The target was GhoS from Stenotrophomonas, the endoribonuclease antitoxin of a type V toxin-antitoxin system. The site lay mostly on its helices, with a few neighboring loops, and mixed charged side chains with small and nonpolar ones. The binder was a helical miniprotein of 94 residues. Nothing was measured in the lab: all structures and binding effects here are computed predictions.

Target sequence: MTKYVTRVVLKRADGDDYEQLHDLMDTQGFSRTVTSTDGKVRQLPDAEYYFSGNFTIDQLLDRAKVAAGGTGLEYAILVTQATALRWVNLKSA

Starting binder: MSEEERRKRNLFIIHFLVIAVVREHRAFVESEERPSKEEMEAKAEELLKELKESAAPLLNPDSPLGYITQEEYDFYVKHAIDAFALLIKNRLAQ

Each mutant was built from the best binder so far, the template, and compared with it. All mutations were in the binder.

The first was F75M, in helix 3, where phenylalanine lay against the target's Gly70 and Gly72. The prediction was essentially unchanged, and the template stayed. Methionine touched only Gly72, while small gains and losses appeared elsewhere. A flexible nonpolar chain apparently served about as well as a ring here.

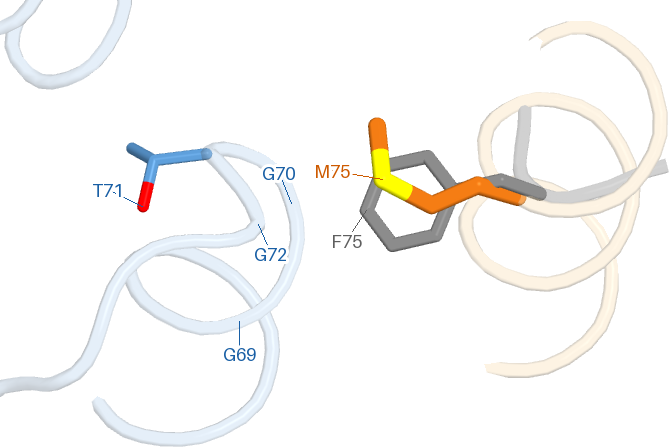
F75M near the target's Gly70 and Gly72, with the old side chain gray, the new one orange and target residues blue. These views use one predicted model apiece and draw its polar contacts as dashes; the description keeps to bonds found in a majority of the models.

R26D changed a helix 1 arginine that hydrogen-bonded to the backbone of the target's Asp26 and Thr27, rested on Thr27 and Gln28, and sat near the like-charged Arg63. The mutation was predicted to weaken binding sharply. No reliable pose emerged. Aspartate probably lacked the reach, and it cannot donate hydrogen bonds as arginine does.

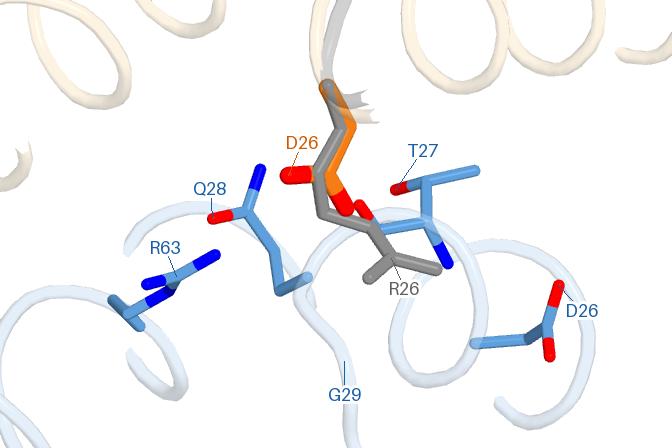
R26D on the template's pose, with target residues Asp26, Thr27, Gln28 and Arg63.

F16D and V22I came together in helix 1. The binder's Phe16 had no consistent partner, and its Val22 touched the target's Thr27. This mutant came out ahead in the prediction and became the template. Ile22 kept the Thr27 contact, perhaps covering it more fully, while the binder's new Asp16 sat near the target's Asp23, a like charge. The contacts did not explain the gain, and neither mutation could be credited alone.

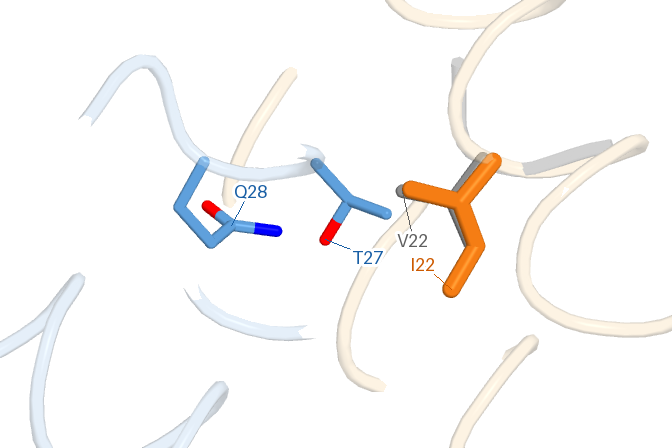
V22I beside the target's Thr27 and Gln28.

H15F replaced a helix 1 histidine that lay on the target's Gln20 and Leu24 and hydrogen-bonded to its Asp23. The result was far inferior by the score, with no dependable placement of the binder. Phenylalanine kept a ring but had no nitrogen to offer the aspartate, which may have been the problem.

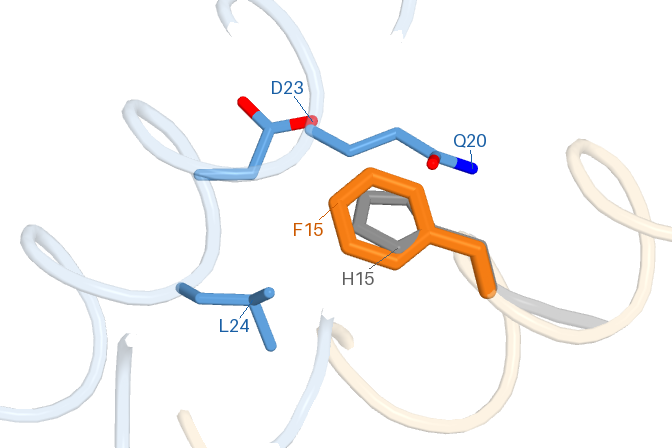
H15F on the template's pose, with target residues Gln20, Asp23 and Leu24.

In helix 3, H79T altered a histidine nestled against the target's Leu24, Val66 and Gly70. Predicted binding fell steeply, and the pose became uncertain. Short, branched threonine probably could not span this nonpolar patch, and nothing else had changed to compensate.

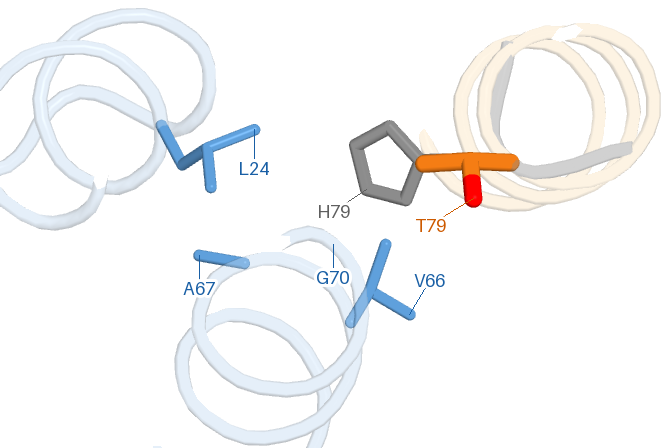
H79T on the template's pose, with target residues Leu24, Val66 and Gly70.

The next mutant combined R26T and F75S. In this template Arg26 rested on the target's Gln28, and Phe75 covered its Gly70 and Gly72. The pair came out far behind in the prediction, without a trustworthy pose. Both mutations traded a large side chain for a small polar one, so either could have removed needed surface.

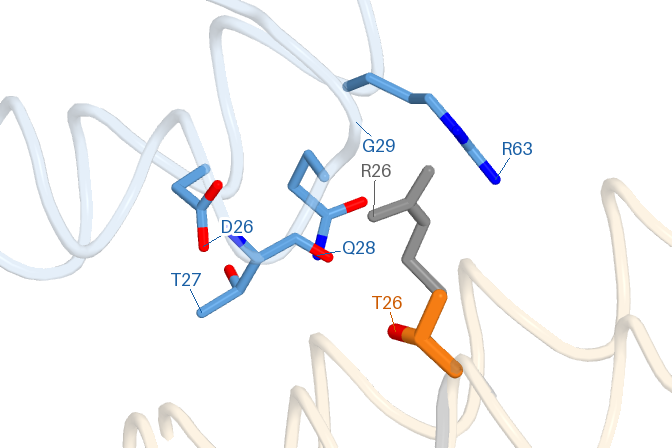
R26T on the template's pose, with target residues Thr27, Gln28 and Arg63.

H15R was paired with R26S, changing the histidine at the target's Gln20, Asp23 and Leu24 and the arginine at its Gln28. Together they were predicted to weaken binding greatly. The binder found no clear position. Arginine might seem a natural partner for Asp23, but with Arg26 shortened at the same time, its own effect was unreadable.

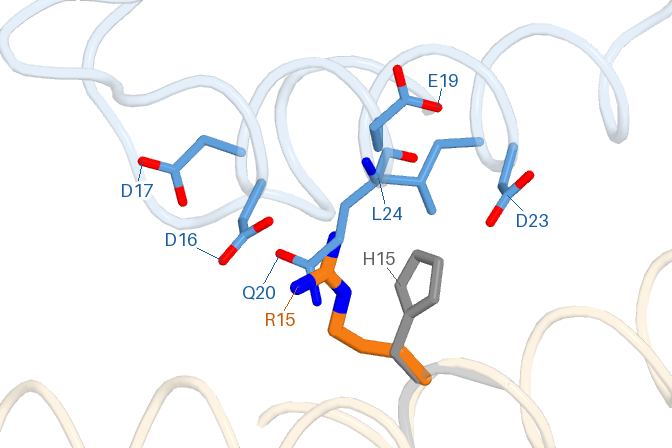
H15R on the template's pose, with target residues Gln20, Asp23 and Leu24.

I22V restored the original valine where isoleucine touched the target's Thr27, and E50L changed a helix 2 glutamate with no regular target contact. By the score, this mutant was much inferior, and its pose was unreliable. Valine had been tolerated in the starting binder, which cast some suspicion on Leu50, but the contacts offered no explanation.

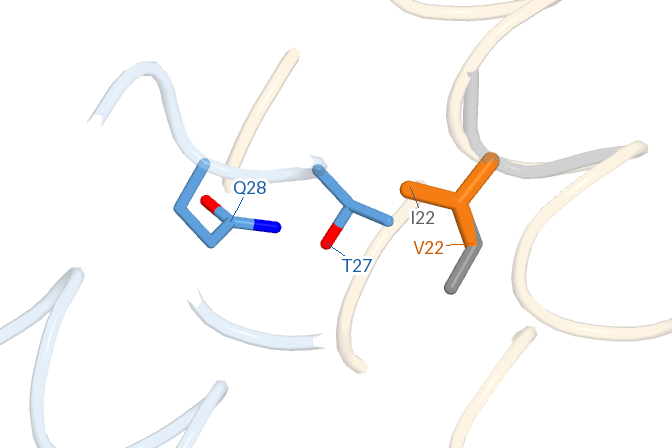
I22V on the template's pose, with target residues Thr27 and Gln28.

I19V took one carbon from a helix 1 side chain lying against the target's Asp23, Leu24 and Thr27. It was predicted to strengthen binding and was carried forward. Valine kept Asp23 and Thr27 but let go of Leu24, and the binder's Lys8 gained contact with the target's Asp16. The smaller residue may have let the helix settle more comfortably.

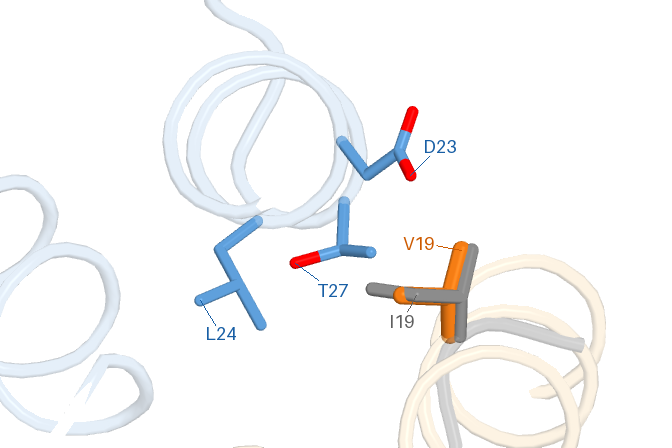
I19V among the target's Asp23, Leu24 and Thr27.

H15F was tried again on the new template, where histidine still met the target's Gln20 and Leu24 and bonded to its Asp23. It came out far behind in the prediction. Once more there was no credible pose, supporting the idea that this spot needed a polar ring.

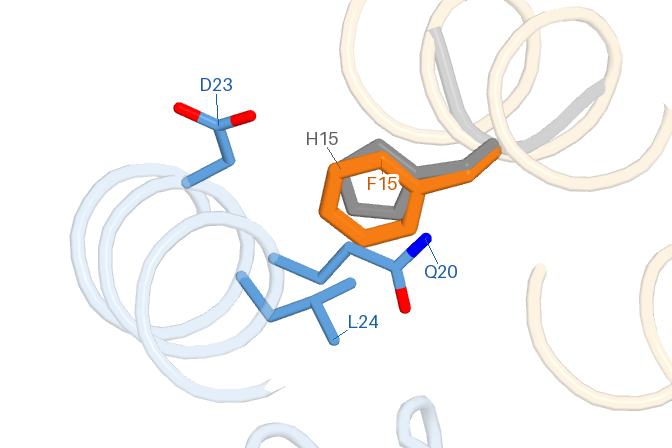
H15F on the Val19 template's pose, with target residues Gln20, Asp23 and Leu24.

F12R replaced a helix 1 phenylalanine that leaned on the target's Asp16 and Gln20. The mutation was predicted to weaken binding severely, leaving the pose in doubt. Despite the nearby acid, nonpolar packing seemed more useful here than a positive charge.

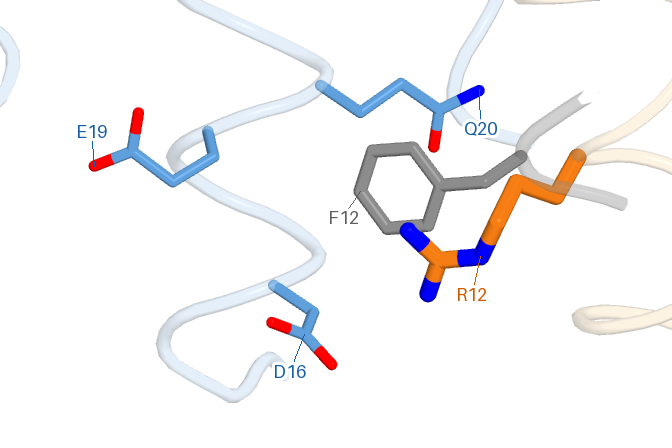
F12R near the target's Asp16, Glu19 and Gln20.

V19Y and L86Q changed both binding helices. Val19 touched the target's Asp23 and Thr27, while Leu86 sat against its Asp62, Arg63 and Val66. The double mutant was far inferior by the score and could not be placed reliably. Tyrosine may have crowded a tight spot, or glutamine may have spoiled a nonpolar contact.

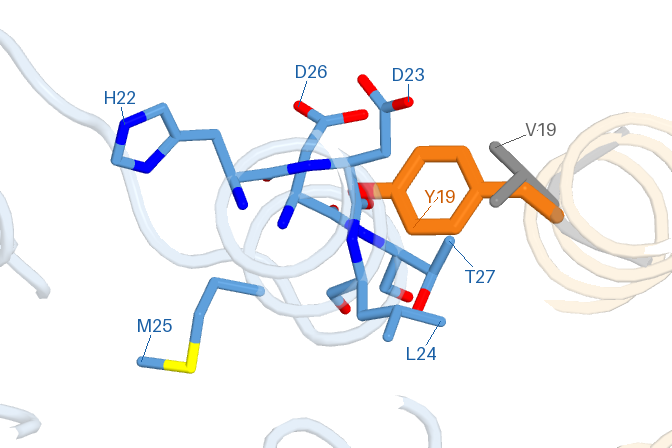
V19Y on the template's pose, with target residues Asp23, Leu24 and Thr27.

Near the end of helix 3, N90Y replaced an asparagine that touched the target's Phe55 and hydrogen-bonded to its Arg63. This mutant trailed far behind in the prediction. The binder adopted a different pose, with Tyr90 against the target's Glu19 and Gln20 and hydrogen-bonded to its Asp23. The large ring probably did not fit the original location.

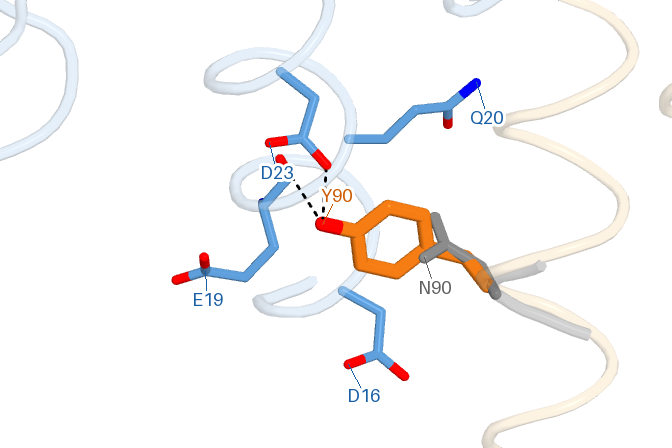
N90Y with the old binder laid onto the new pose, near the target's Glu19, Gln20 and Asp23.

H79N revisited the histidine on the target's Leu24, Val66 and Gly70. It was predicted to weaken binding drastically, and no firm pose remained. Asparagine retained some of histidine's polar character, but this template apparently depended on the ring's packing.

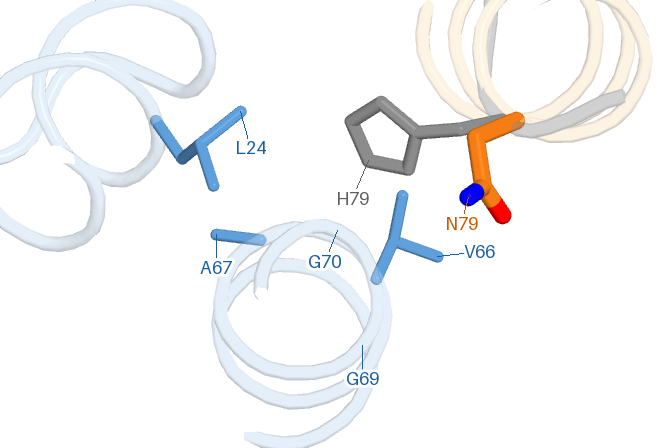
H79N on the template's pose, with target residues Leu24, Val66 and Gly70.

N90D put a negative charge on the residue beside the target's Phe55 and Arg63. The mutant was superior by the score and took over as the template. Aspartate packed against both residues and formed a salt bridge with Arg63. Nearly identical to asparagine in shape, it likely added charge attraction without disturbing the fit.

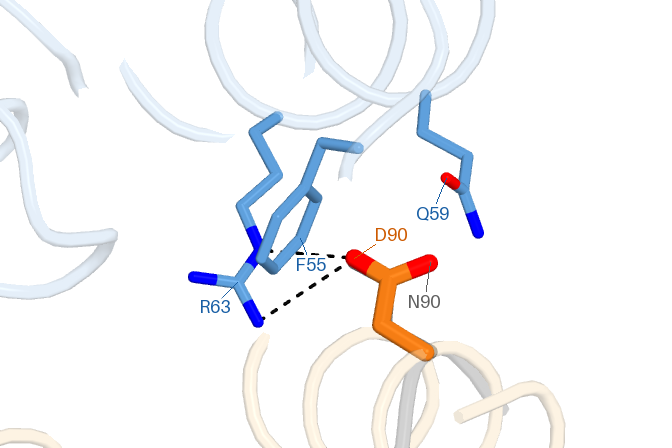
N90D beside the target's Phe55, Gln59 and Arg63.

E30W changed the helix 1 glutamate that also formed a salt bridge with the target's Arg63. The prediction put it far behind. Tryptophan reached the target's Phe55, but the salt bridge was gone, and the binder's Arg26 and Leu86 lost touch with the target's Gln28 and Asp62, respectively. One aromatic contact seemingly could not repay those losses.

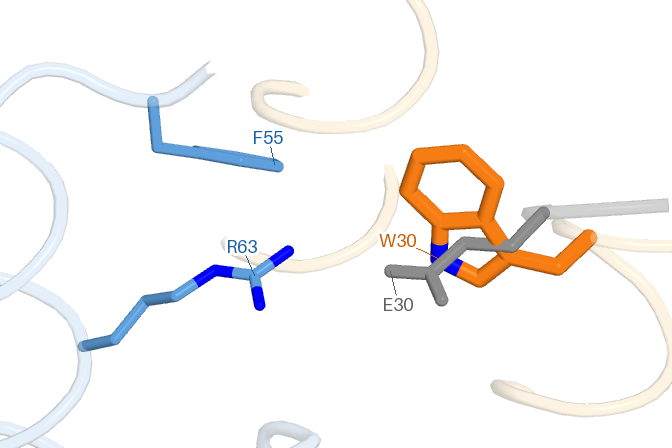
E30W near the target's Phe55 and Arg63.

L87A shortened a helix 3 leucine that only grazed the target's Thr27, Gln28 and Arg63. It was predicted to weaken binding. Alanine made no lasting contact, and the binder's Arg26 and Asp90 lost their packing against the target's Gln28 and Arg63, respectively. The leucine may have been propping up its neighbors.

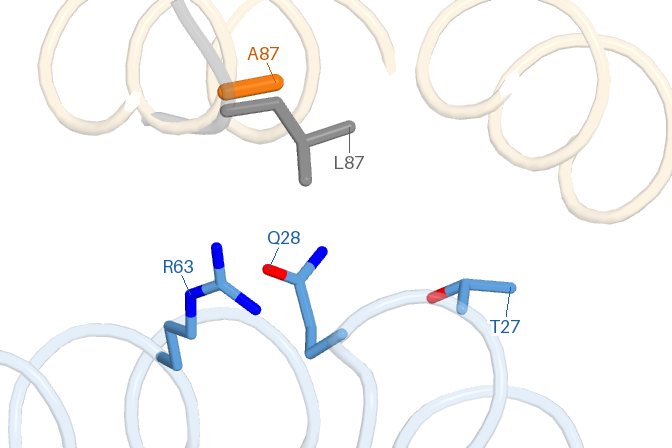
L87A near the target's Thr27, Gln28 and Arg63.

F12L returned to the phenylalanine on the target's Asp16 and Gln20. The mutant was about level by the score, so the template was kept. Leucine touched only Gln20. Set beside the arginine result, this suggested that nonpolar character mattered more than the ring itself.

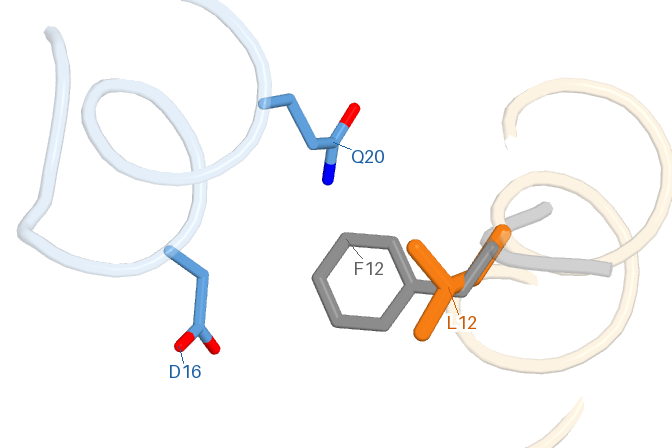
F12L beside the target's Asp16 and Gln20.

K8R was combined with H79N. Lys8, in helix 1, formed salt bridges with the target's Asp14 and Asp16, and His79 lay on its Leu24, Val66 and Gly70. Predicted binding hardly moved, and the template stood. Arg8 paired with the target's Asp14 and Asp17, while Asn79 hydrogen-bonded to the backbone of its Gly70. Asparagine had been very costly earlier, so Arg8, the template's Asp90, or both may have cushioned the loss of the ring.

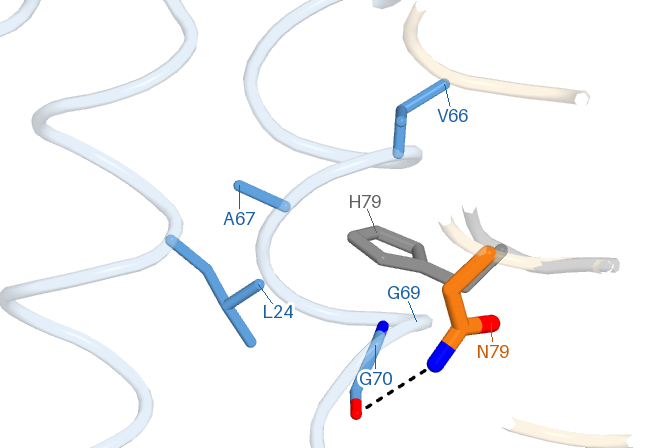
H79N near the target's Leu24, Val66 and Gly70.

The best design carried F16D, I19V, V22I and N90D. It came out far ahead of the starting binder in the prediction, with a confidently modelled interface.

Final binder: MSEEERRKRNLFIIHDLVVAVIREHRAFVESEERPSKEEMEAKAEELLKELKESAAPLLNPDSPLGYITQEEYDFYVKHAIDAFALLIKDRLAQ

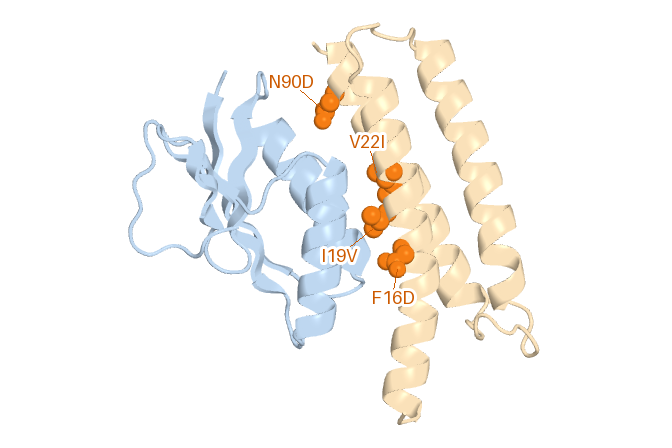
The final complex, with the target pale blue, the binder pale orange and side chains that differ from the start as orange spheres.

For this target, the predictions favored two binder helices with closely fitted side chains. Along helix 1, that meant a positive residue at 8 for the target's Asp14 and nearby acids, phenylalanine or leucine at 12, and histidine at 15 for its Gln20, Asp23 and Leu24. Compact valine at 19 and isoleucine at 22 covered the target's Thr27, arginine at 23 paired with its Asp23 and Asp26, and arginine at 26 reached its backbone.

Along helix 3, they favored phenylalanine or methionine at 75, near the target's Gly72, and histidine at 79 over its Leu24 and Val66, with asparagine tolerated in only one background. The best design also kept leucines at 86 and 87, and met the target's Arg63 with two acids, Glu30 and Asp90. The changes to avoid were bulky aromatics in place of those acids, phenylalanine at 15, arginine at 12, and short side chains at 26, 87 or, in most settings, 79.